The target is a DUF1990 domain-containing protein from Actinomycetes, or possibly one domain of it.

Target sequence: MSPDLAALTAVPFTYPEVGATRDGDLPAGVHVVRRRAVVGQGDDAFDRAVAAVFDWAPQRHAGLRVRASGPASEEGAVVLMTAGFPPVGLRIPCRVVWSLTTGPRRGYAYGTLPGHPESGEESFLVSRDGADVVFEMVAFSRLATRAARLGGPVSRVLQSIALTRYTGAVRRAARG

The site is mostly helical. Hydrophobic L150, P153, V154, V157, L158 and I161 run between arginines R146 and R165, with H61 and loop residue F85 nearby.

The starting design was a 66-residue minibinder with two helices joined by a loop: MSKKEKKKKKKKLEEELAALNKGIEVLKQFLASSLVLNGEEERLIESAIKTLEEKAEKVRKKLAKL

The predicted pose of the binder on its target:
Amino acid sequence: MSPDLAALTAVPFTYPEVGATRDGDLPAGVHVVRRRAVVGQGDDAFDRAVAAVFDWAPQRHAGLRVRASGPASEEGAVVLMTAGFPPVGLRIPCRVVWSLTTGPRRGYAYGTLPGHPESGEESFLVSRDGADVVFEMVAFSRLATRAARLGGPVSRVLQSIALTRYTGAVRRAARG
Amino acid sequence: MSKKEKKKKKKKLEEELAALNKGIEVLKQFLASSLVLNGEEERLIESAIKTLEEKAEKVRKKLAKL
């Protein structure tokens, strides 16, 4: 593990509601996004979708460079995502808050670390609804700095594009 | 307005302009990057750039009056 990834294991989350995505009891007065889509059918599609989610495939498909300490199935795994190229690149450091690795609902959430333009948590969940394989994302966030507040359209546009691309990545993985 | 108050306001506006310009640069890099964008994604980014450029122009006008 590189020194800059190792440093991310020890820093605090930048928001107080750590783990709020697990139970869905999200804080008031924050920006909330929810996305839900059927991405496939049956056990094989479910297994492939879960494997892709834990292996950071959605983020890579969205065009982010991903450096991680391990798979998202490991609680406490750190991930540094980068959008764009140096020196202009946007650093997106996160750490996995919770992970569900068994049963009919599998996935994880990560929370923001210092340096992230937003402050909050995002969950990525694959579940069964009968034959359907459902991919669900829930995020809550605040803009982290005065500079981020002034450039709020940047974060929201990039988030909107990313969430759409995440869904596409999981759907492609489910198909095999 | 005192010389001291003008200096503080100027610094605050300069910081605001720098943040807006940084946001514009990030979005323009996405448009110019090797990342393949569809038409809807391009429109979202272009709309955000326009919004930030309008905000930056307002800040420049405030700075010019100091």
């Amino acid at each position: 593990m590189s020194p800059d990834l190792a440093a991310l294991t020890a820093v605090p989350f930048t928001y107080p509601e750590v783990g709020a995505t697990r139970d869905g009891d999200l804080p008031a007065g924050v920006h909330v996004v929810r996305r839900r889509a059927v991405v496939g059918q049956g056990d094989d599609a479910f297994d492939r979708a879960v494997a892709a989610v834990f292996d950071w495939a959605p983020q890579r498909h969205a065009g982010l460079r991903v450096r991680a300490s391990g798979p998202a199935s490991e609680e406490g795994a750190v991930v540094l995502m980068t959008a764009g190229f140096p020196p202009v690149g946007l650093r997106i450091p996160c750490r996995v808050v919770w992970s569900l690795t068994t049963g009919p609902r599998r996935g994880y959430a990560y929370g923001t670390l210092p340096g992230h333009p937003e402050s909050g948590e995002e969950s990525f969940l694959v579940s069964r609804d009968g034959a359907d394989v459902v991919f669900e994302m829930v995020a809550f966030s605040r803009l982290a700095t005065r500079a981020a507040r002034l450039g709020g359209p940047v974060s929201r546009v990039l988030q909107s594009i990313a969430l759409t691309r995440y869904t596409g990545a999981v759907r492609r993985a489910a198909r095999g | 307005m005192s010389k001291k108050e003008k200096k503080k306001k100027k610094k605050k506006l300069e910081e605001e302009l720098a943040a807006l310009n940084k946001g514009i640069e990030v979005l323009k890099q996405f448009l110019a990057s090797s990342l393949v964008l569809n038409g809807e994604e391009e429109r979202l980014i272009e709309s955000a750039i326009k919004t930030l450029e309008e905000k930056a122009e307002k800040v420049r006008k405030k700075l010019a009056k100091l």

All structures and binding verdicts here came from computation, not experiment. Each step was compared with its parent, the best design so far. Residues mentioned with numbers below 60 are the binder's, and the rest are the target's.

## Step 1: S33V/A48I

With S33V/A48I, the binder was predicted to grip the target less well, and the start remained the parent. Loop residue S33 had grazed F85, while A48 in helix 2 sat against P153 and V157. The variant could not be placed reliably. Isoleucine may have been too bulky, though either substitution could be responsible.

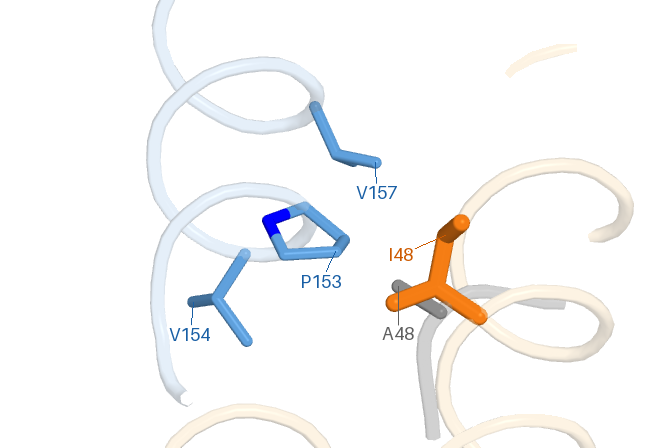
A48I near P153, V154 and V157, with the old side chain gray, the new one orange and target residues blue. The close-ups each come from a single predicted structure, whose polar contacts are dashed; the text follows the consensus of the predictions, so the two can differ.

## Step 2: E16L/L20E/F30N

Under E16L/L20E/F30N, the modelled interface became weaker. In helix 1, E16 and L20 had touched L150, and F30 had met A83 and L158. No dependable pose emerged, but putting polar groups at 20 and 30 plausibly cost hydrophobic contact.

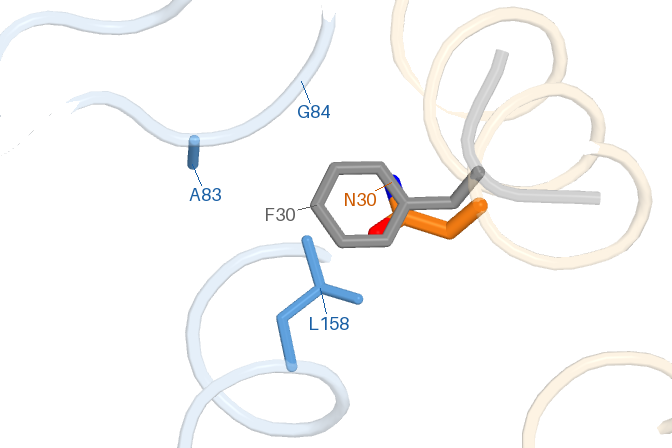
F30N beside the target's A83, G84 and L158.

## Step 3: A18K

A18K left the predicted interaction essentially undisturbed and was not kept. Neither alanine nor lysine at this helix 1 position made lasting contact with the target.

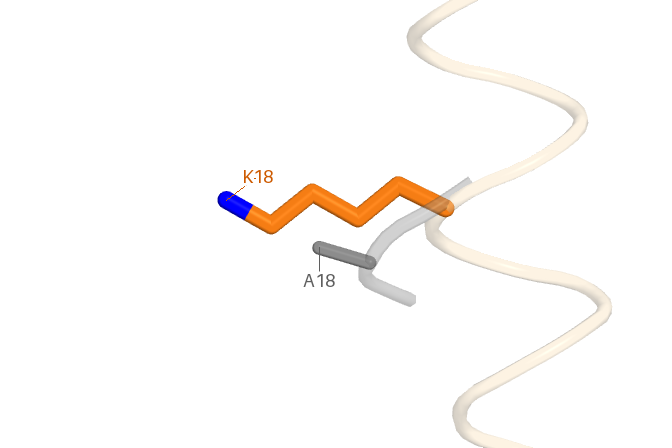
A18K, with no target residue close enough to draw.

## Step 4: V26F

The V26F variant was predicted to bind tighter and became the parent. In helix 1, valine had reached only V88, whereas phenylalanine also met V154 and L158. Covering more hydrophobic surface apparently outweighed the loss of Q29's contact and hydrogen bond with F85.

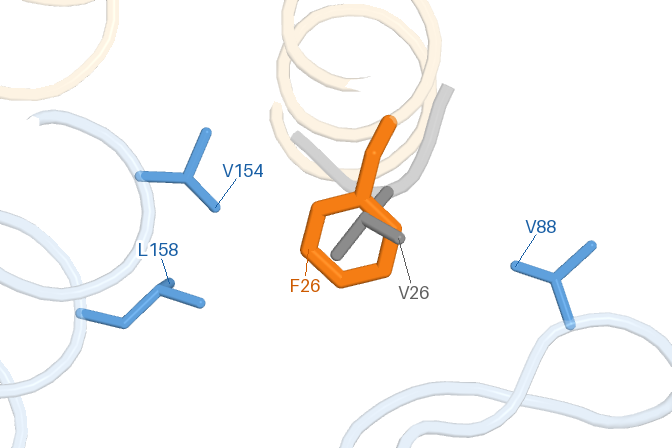
V26F with the target's V88, V154 and L158.

## Step 5: L37Y/E41Q/L52V

With L37Y/E41Q/L52V, the predicted grip was far worse. Loop residue L37 had brushed R165. In helix 2, E41 had lain against I161 and formed a salt bridge with R165, and L52 had touched P153. The new pose was uncertain, but neutral glutamine cannot form that bridge, making it one suspect.

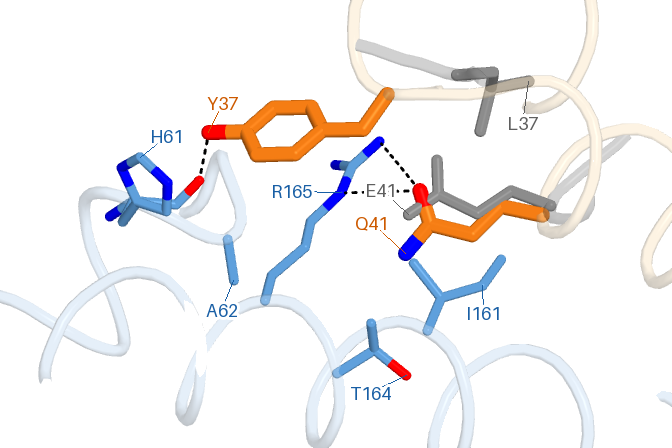
E41Q and L37Y near H61, I161 and R165.

## Step 6: A19T

Under A19T, the computed interface became neither stronger nor weaker, and alanine stayed. This helix 1 position traded contact with L150 for contact with R149, apparently an even exchange.

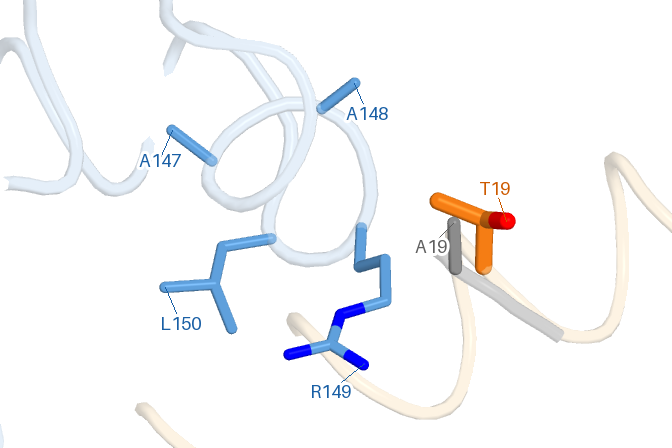
A19T beside the target's A147, R149 and L150.

## Step 7: F26E

F26E severely undermined the predicted interaction. Glutamate kept none of the ring's contacts with V88, V154 and L158, and A48 also lost V157. A carboxylate gives up water at a cost that this nonpolar patch probably could not repay.

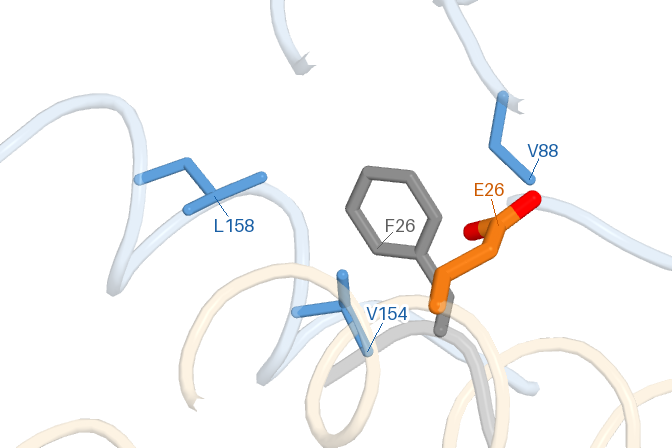
F26E with the target's V88, V154 and L158.

## Step 8: E16D

The E16D variant and its parent were predicted to bind about the same, so the parent stood. The shorter acid kept L150 and formed a salt bridge with R146, while L20 gained contact with L150. Exposed salt bridges often add little because water competes for both charges.

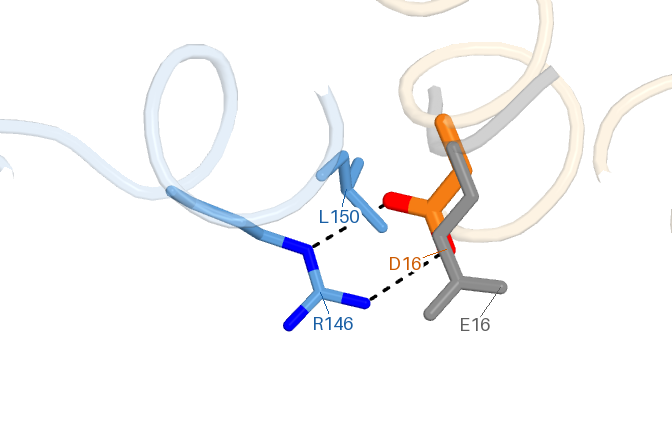
E16D beside the target's R146 and L150.

## Step 9: K55R

With K55R, the modelled grip hardly changed, and lysine stayed. In helix 2, lysine had skimmed P153, and arginine skimmed L150 as well. Q29 gained contact with V88, but these additions seemed too marginal to matter.

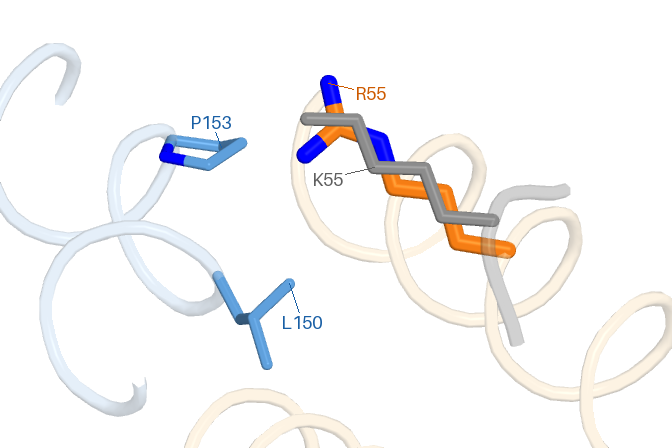
K55R near the target's L150 and P153.

## Step 10: E16D/L37R/L44K

Under E16D/L37R/L44K, the predicted interface became far stronger, and all three were carried forward. D16 again paired with R146. Where L37 had only brushed R165, arginine lay against it despite their like charges and hydrogen-bonded to the backbone of H61. In helix 2, L44 had lightly touched V157, S160 and I161, whereas lysine hydrogen-bonded to S160 and T164. The backbone hydrogen bond to R165 passed from V36 to L35.

Since E16D alone had changed little, the long polar side chains at 37 and 44 were the likelier source of the gain, though their shares could not be separated.

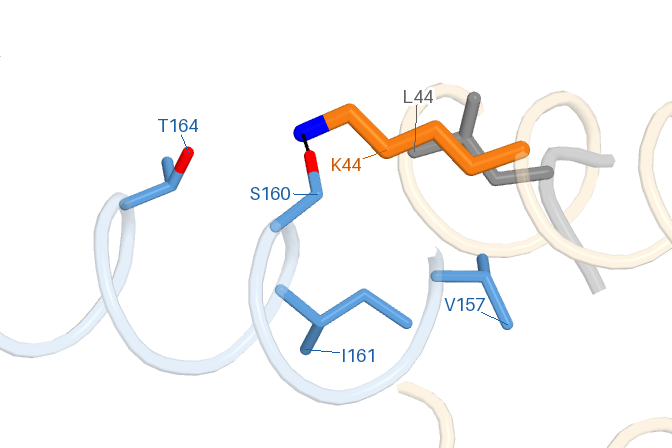
L44K with the target's V157, S160, I161 and T164.

## Step 11: F30Y/R37T/E41F

F30Y/R37T/E41F greatly undermined the modelled interaction. Y30 kept L158 but lost F85, and T37 lost arginine's hold on H61 and R165. F41 touched I161 and T164 but could not form the salt bridge with R165. New contacts from E25 and F26 apparently did not make up for these losses.

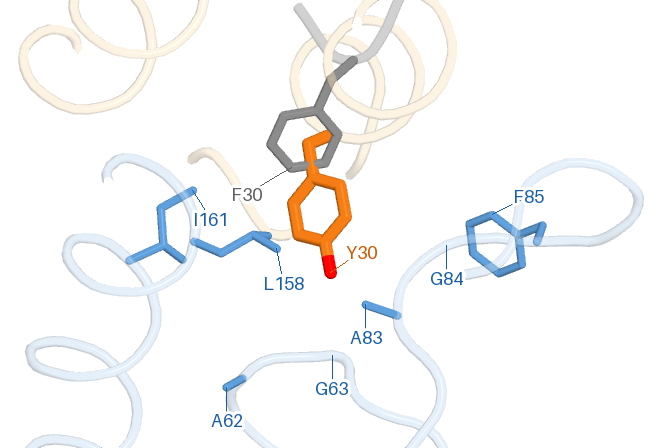
F30Y among target residues including F85, L158 and I161.

## Step 12: L20V/R37T/A48F

The L20V/R37T/A48F variant was predicted to bind far more weakly and had no trustworthy pose. It shortened the side chain facing L150, removed the arginine that reached H61, and put a ring where alanine had met V157. Any of these could have hurt.

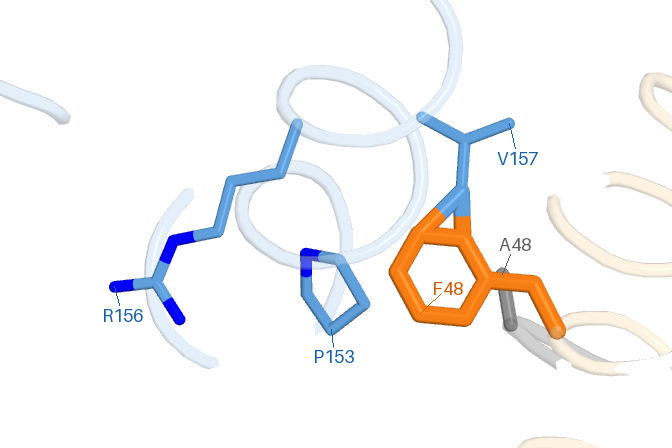
A48F near the target's P153, R156 and V157.

## Step 13: I45E

With I45E, the predicted grip was much worse. Like isoleucine, glutamate at this helix 2 position touched I161, and it added a salt bridge with R165. However, the binder shifted. Despite some new contacts elsewhere, D16 lost R146 and L150, and F26 lost V154. Hydrophobic contact at 45 seemed to seat the binder better than an extra charge pair did.

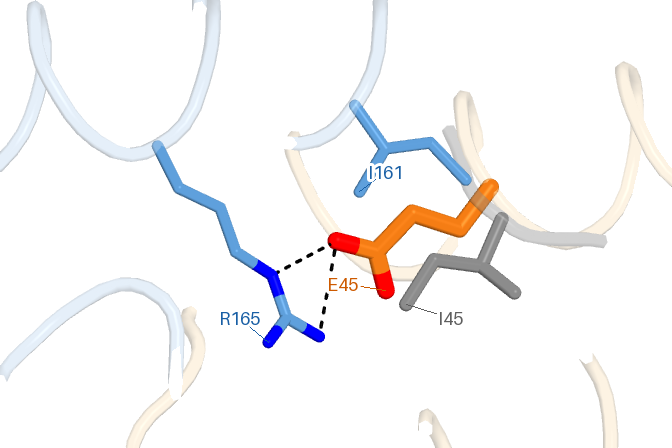
I45E near I161 and R165, with the old binder laid onto the new pose.

## Step 14: R37Y/E41K

Under R37Y/E41K, the computed interface became far weaker, and the binder's placement was unclear. The arginine that had bonded to H61 was gone, and a positive charge replaced the acid paired with R165, probably turning attraction into repulsion.

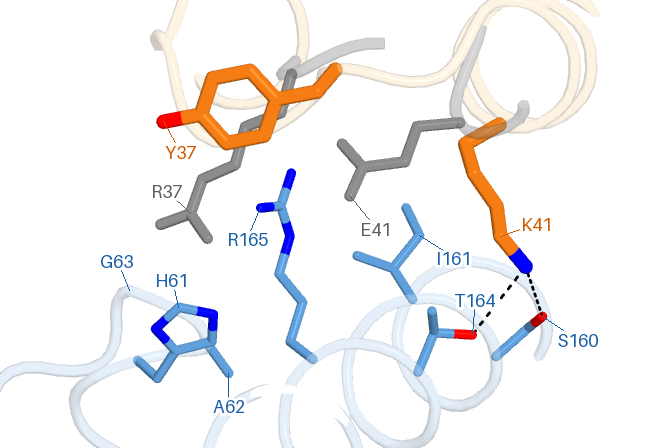
R37Y and E41K near H61, I161 and R165.

## Step 15: A19Y/R37S/A48F

A19Y/R37S/A48F sharply undermined the predicted interaction, leaving no reliable pose. Rings replaced the alanines against A147 and V157, and serine was probably too short to reach H61 from 37. Crowding, a lost hydrogen bond or both could explain the result.

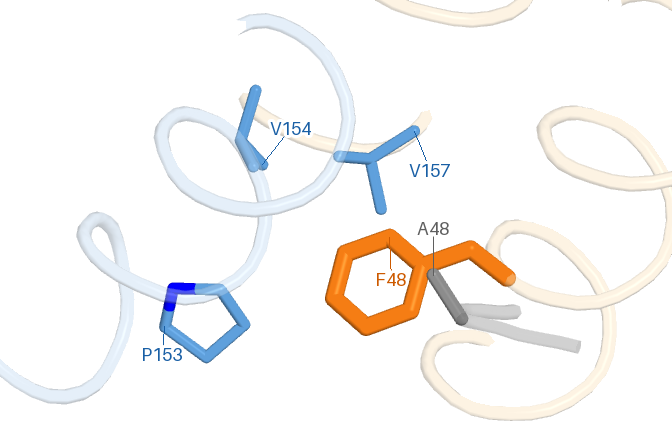
A48F beside the target's P153, V154 and V157.

## Step 16: A19T/L35F

The A19T/L35F variant was predicted to bind tighter and became the parent. T19 kept A147 and added L150. In the loop, F35 traded leucine's contact with F85 for I161 and R165, preserving the backbone hydrogen bond to R165. S33 met F85 and L27 gained V157, while F26 lost L158. A19T alone had been neutral on an earlier parent, which points tentatively to the ring at 35.

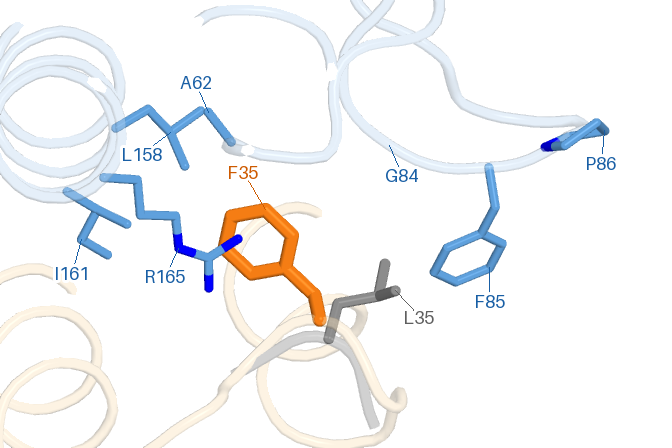
L35F among target residues including F85, I161 and R165.

## Step 17: D16Y/L20M/E41W

With D16Y/L20M/E41W, the modelled grip was far worse, and no pose was convincing. Aromatics replaced the acids paired with R146 and R165, and methionine replaced the leucine against L150. Lost salt bridges and added bulk were both plausible causes.

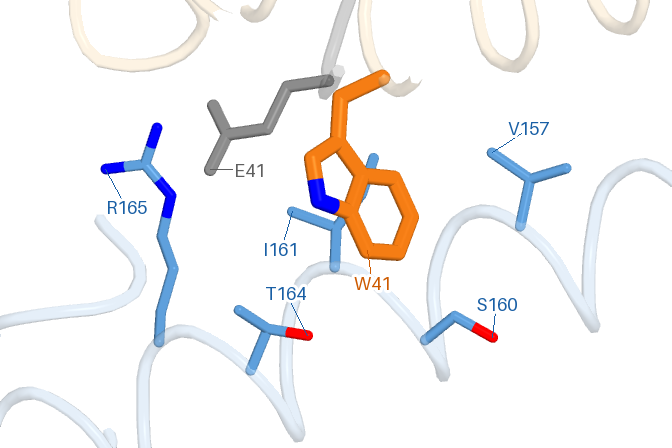
E41W near the target's I161, T164 and R165.

## Step 18: F35M/T51E

Under F35M/T51E, the predicted interface stayed about as strong, and the parent was retained. M35 kept the backbone hydrogen bond but lost the ring's contacts with I161 and R165. In helix 2, E51 touched P153 as threonine had and added a salt bridge with R156, while F26 gained F85 and L158. Gains and losses may have cancelled.

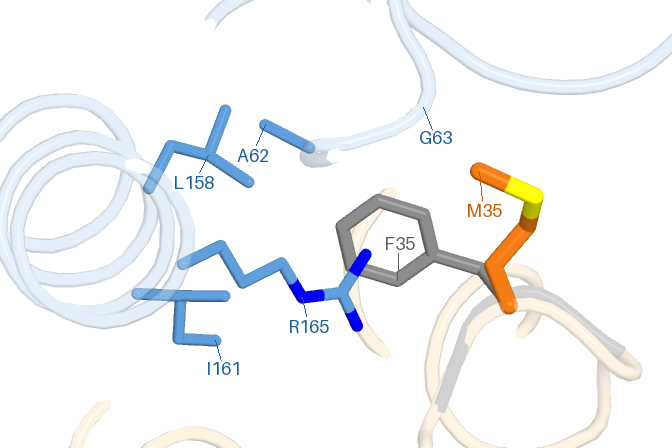
F35M near the target's L158, I161 and R165.

## What the target wants

The best design came from step 16 and carried E16D/A19T/V26F/L35F/L37R/L44K. It had a confidently modelled interface and was predicted to bind far better than the start.

Final sequence: MSKKEKKKKKKKLEEDLATLNKGIEFLKQFLASSFVRNGEEERKIESAIKTLEEKAEKVRKKLAKL

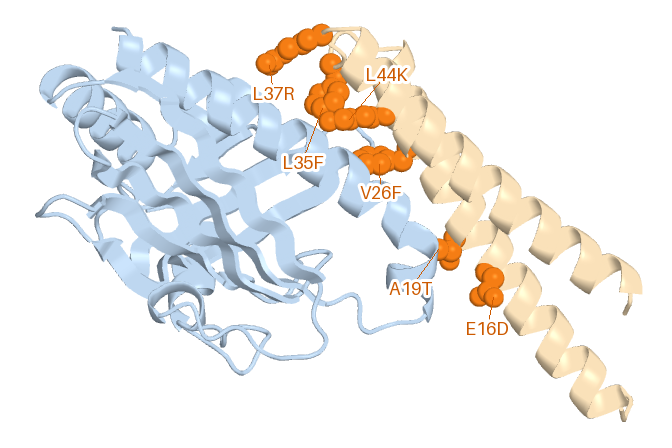
The final complex, with the target pale blue, the binder pale orange and side chains that differ from the start as orange spheres.

The predictions favored a hydrophobic center, with L20 against L150, F26 and L27 against V154, F30 against L158, I45 against I161, and A48 and L52 against P153. Single substitutions gave the clearest evidence: phenylalanine beat valine at 26, and glutamate at either 26 or 45 was very costly. Alanine looked preferable to bulk at 48, although larger residues were only tried alongside other changes.

Around R165, the predictions favored an acid at 41, long hydrogen-bond donors at 37 and 44 reaching H61 and S160, and, less certainly, phenylalanine at 35. Every variant that replaced E41 or R37 fared far worse, always with other substitutions present. At the edges, either acid served at 16, and the changes tried alone at 18, 19 and 55 mattered little. The main thing to avoid was giving up central hydrophobic contact, even in exchange for a salt bridge.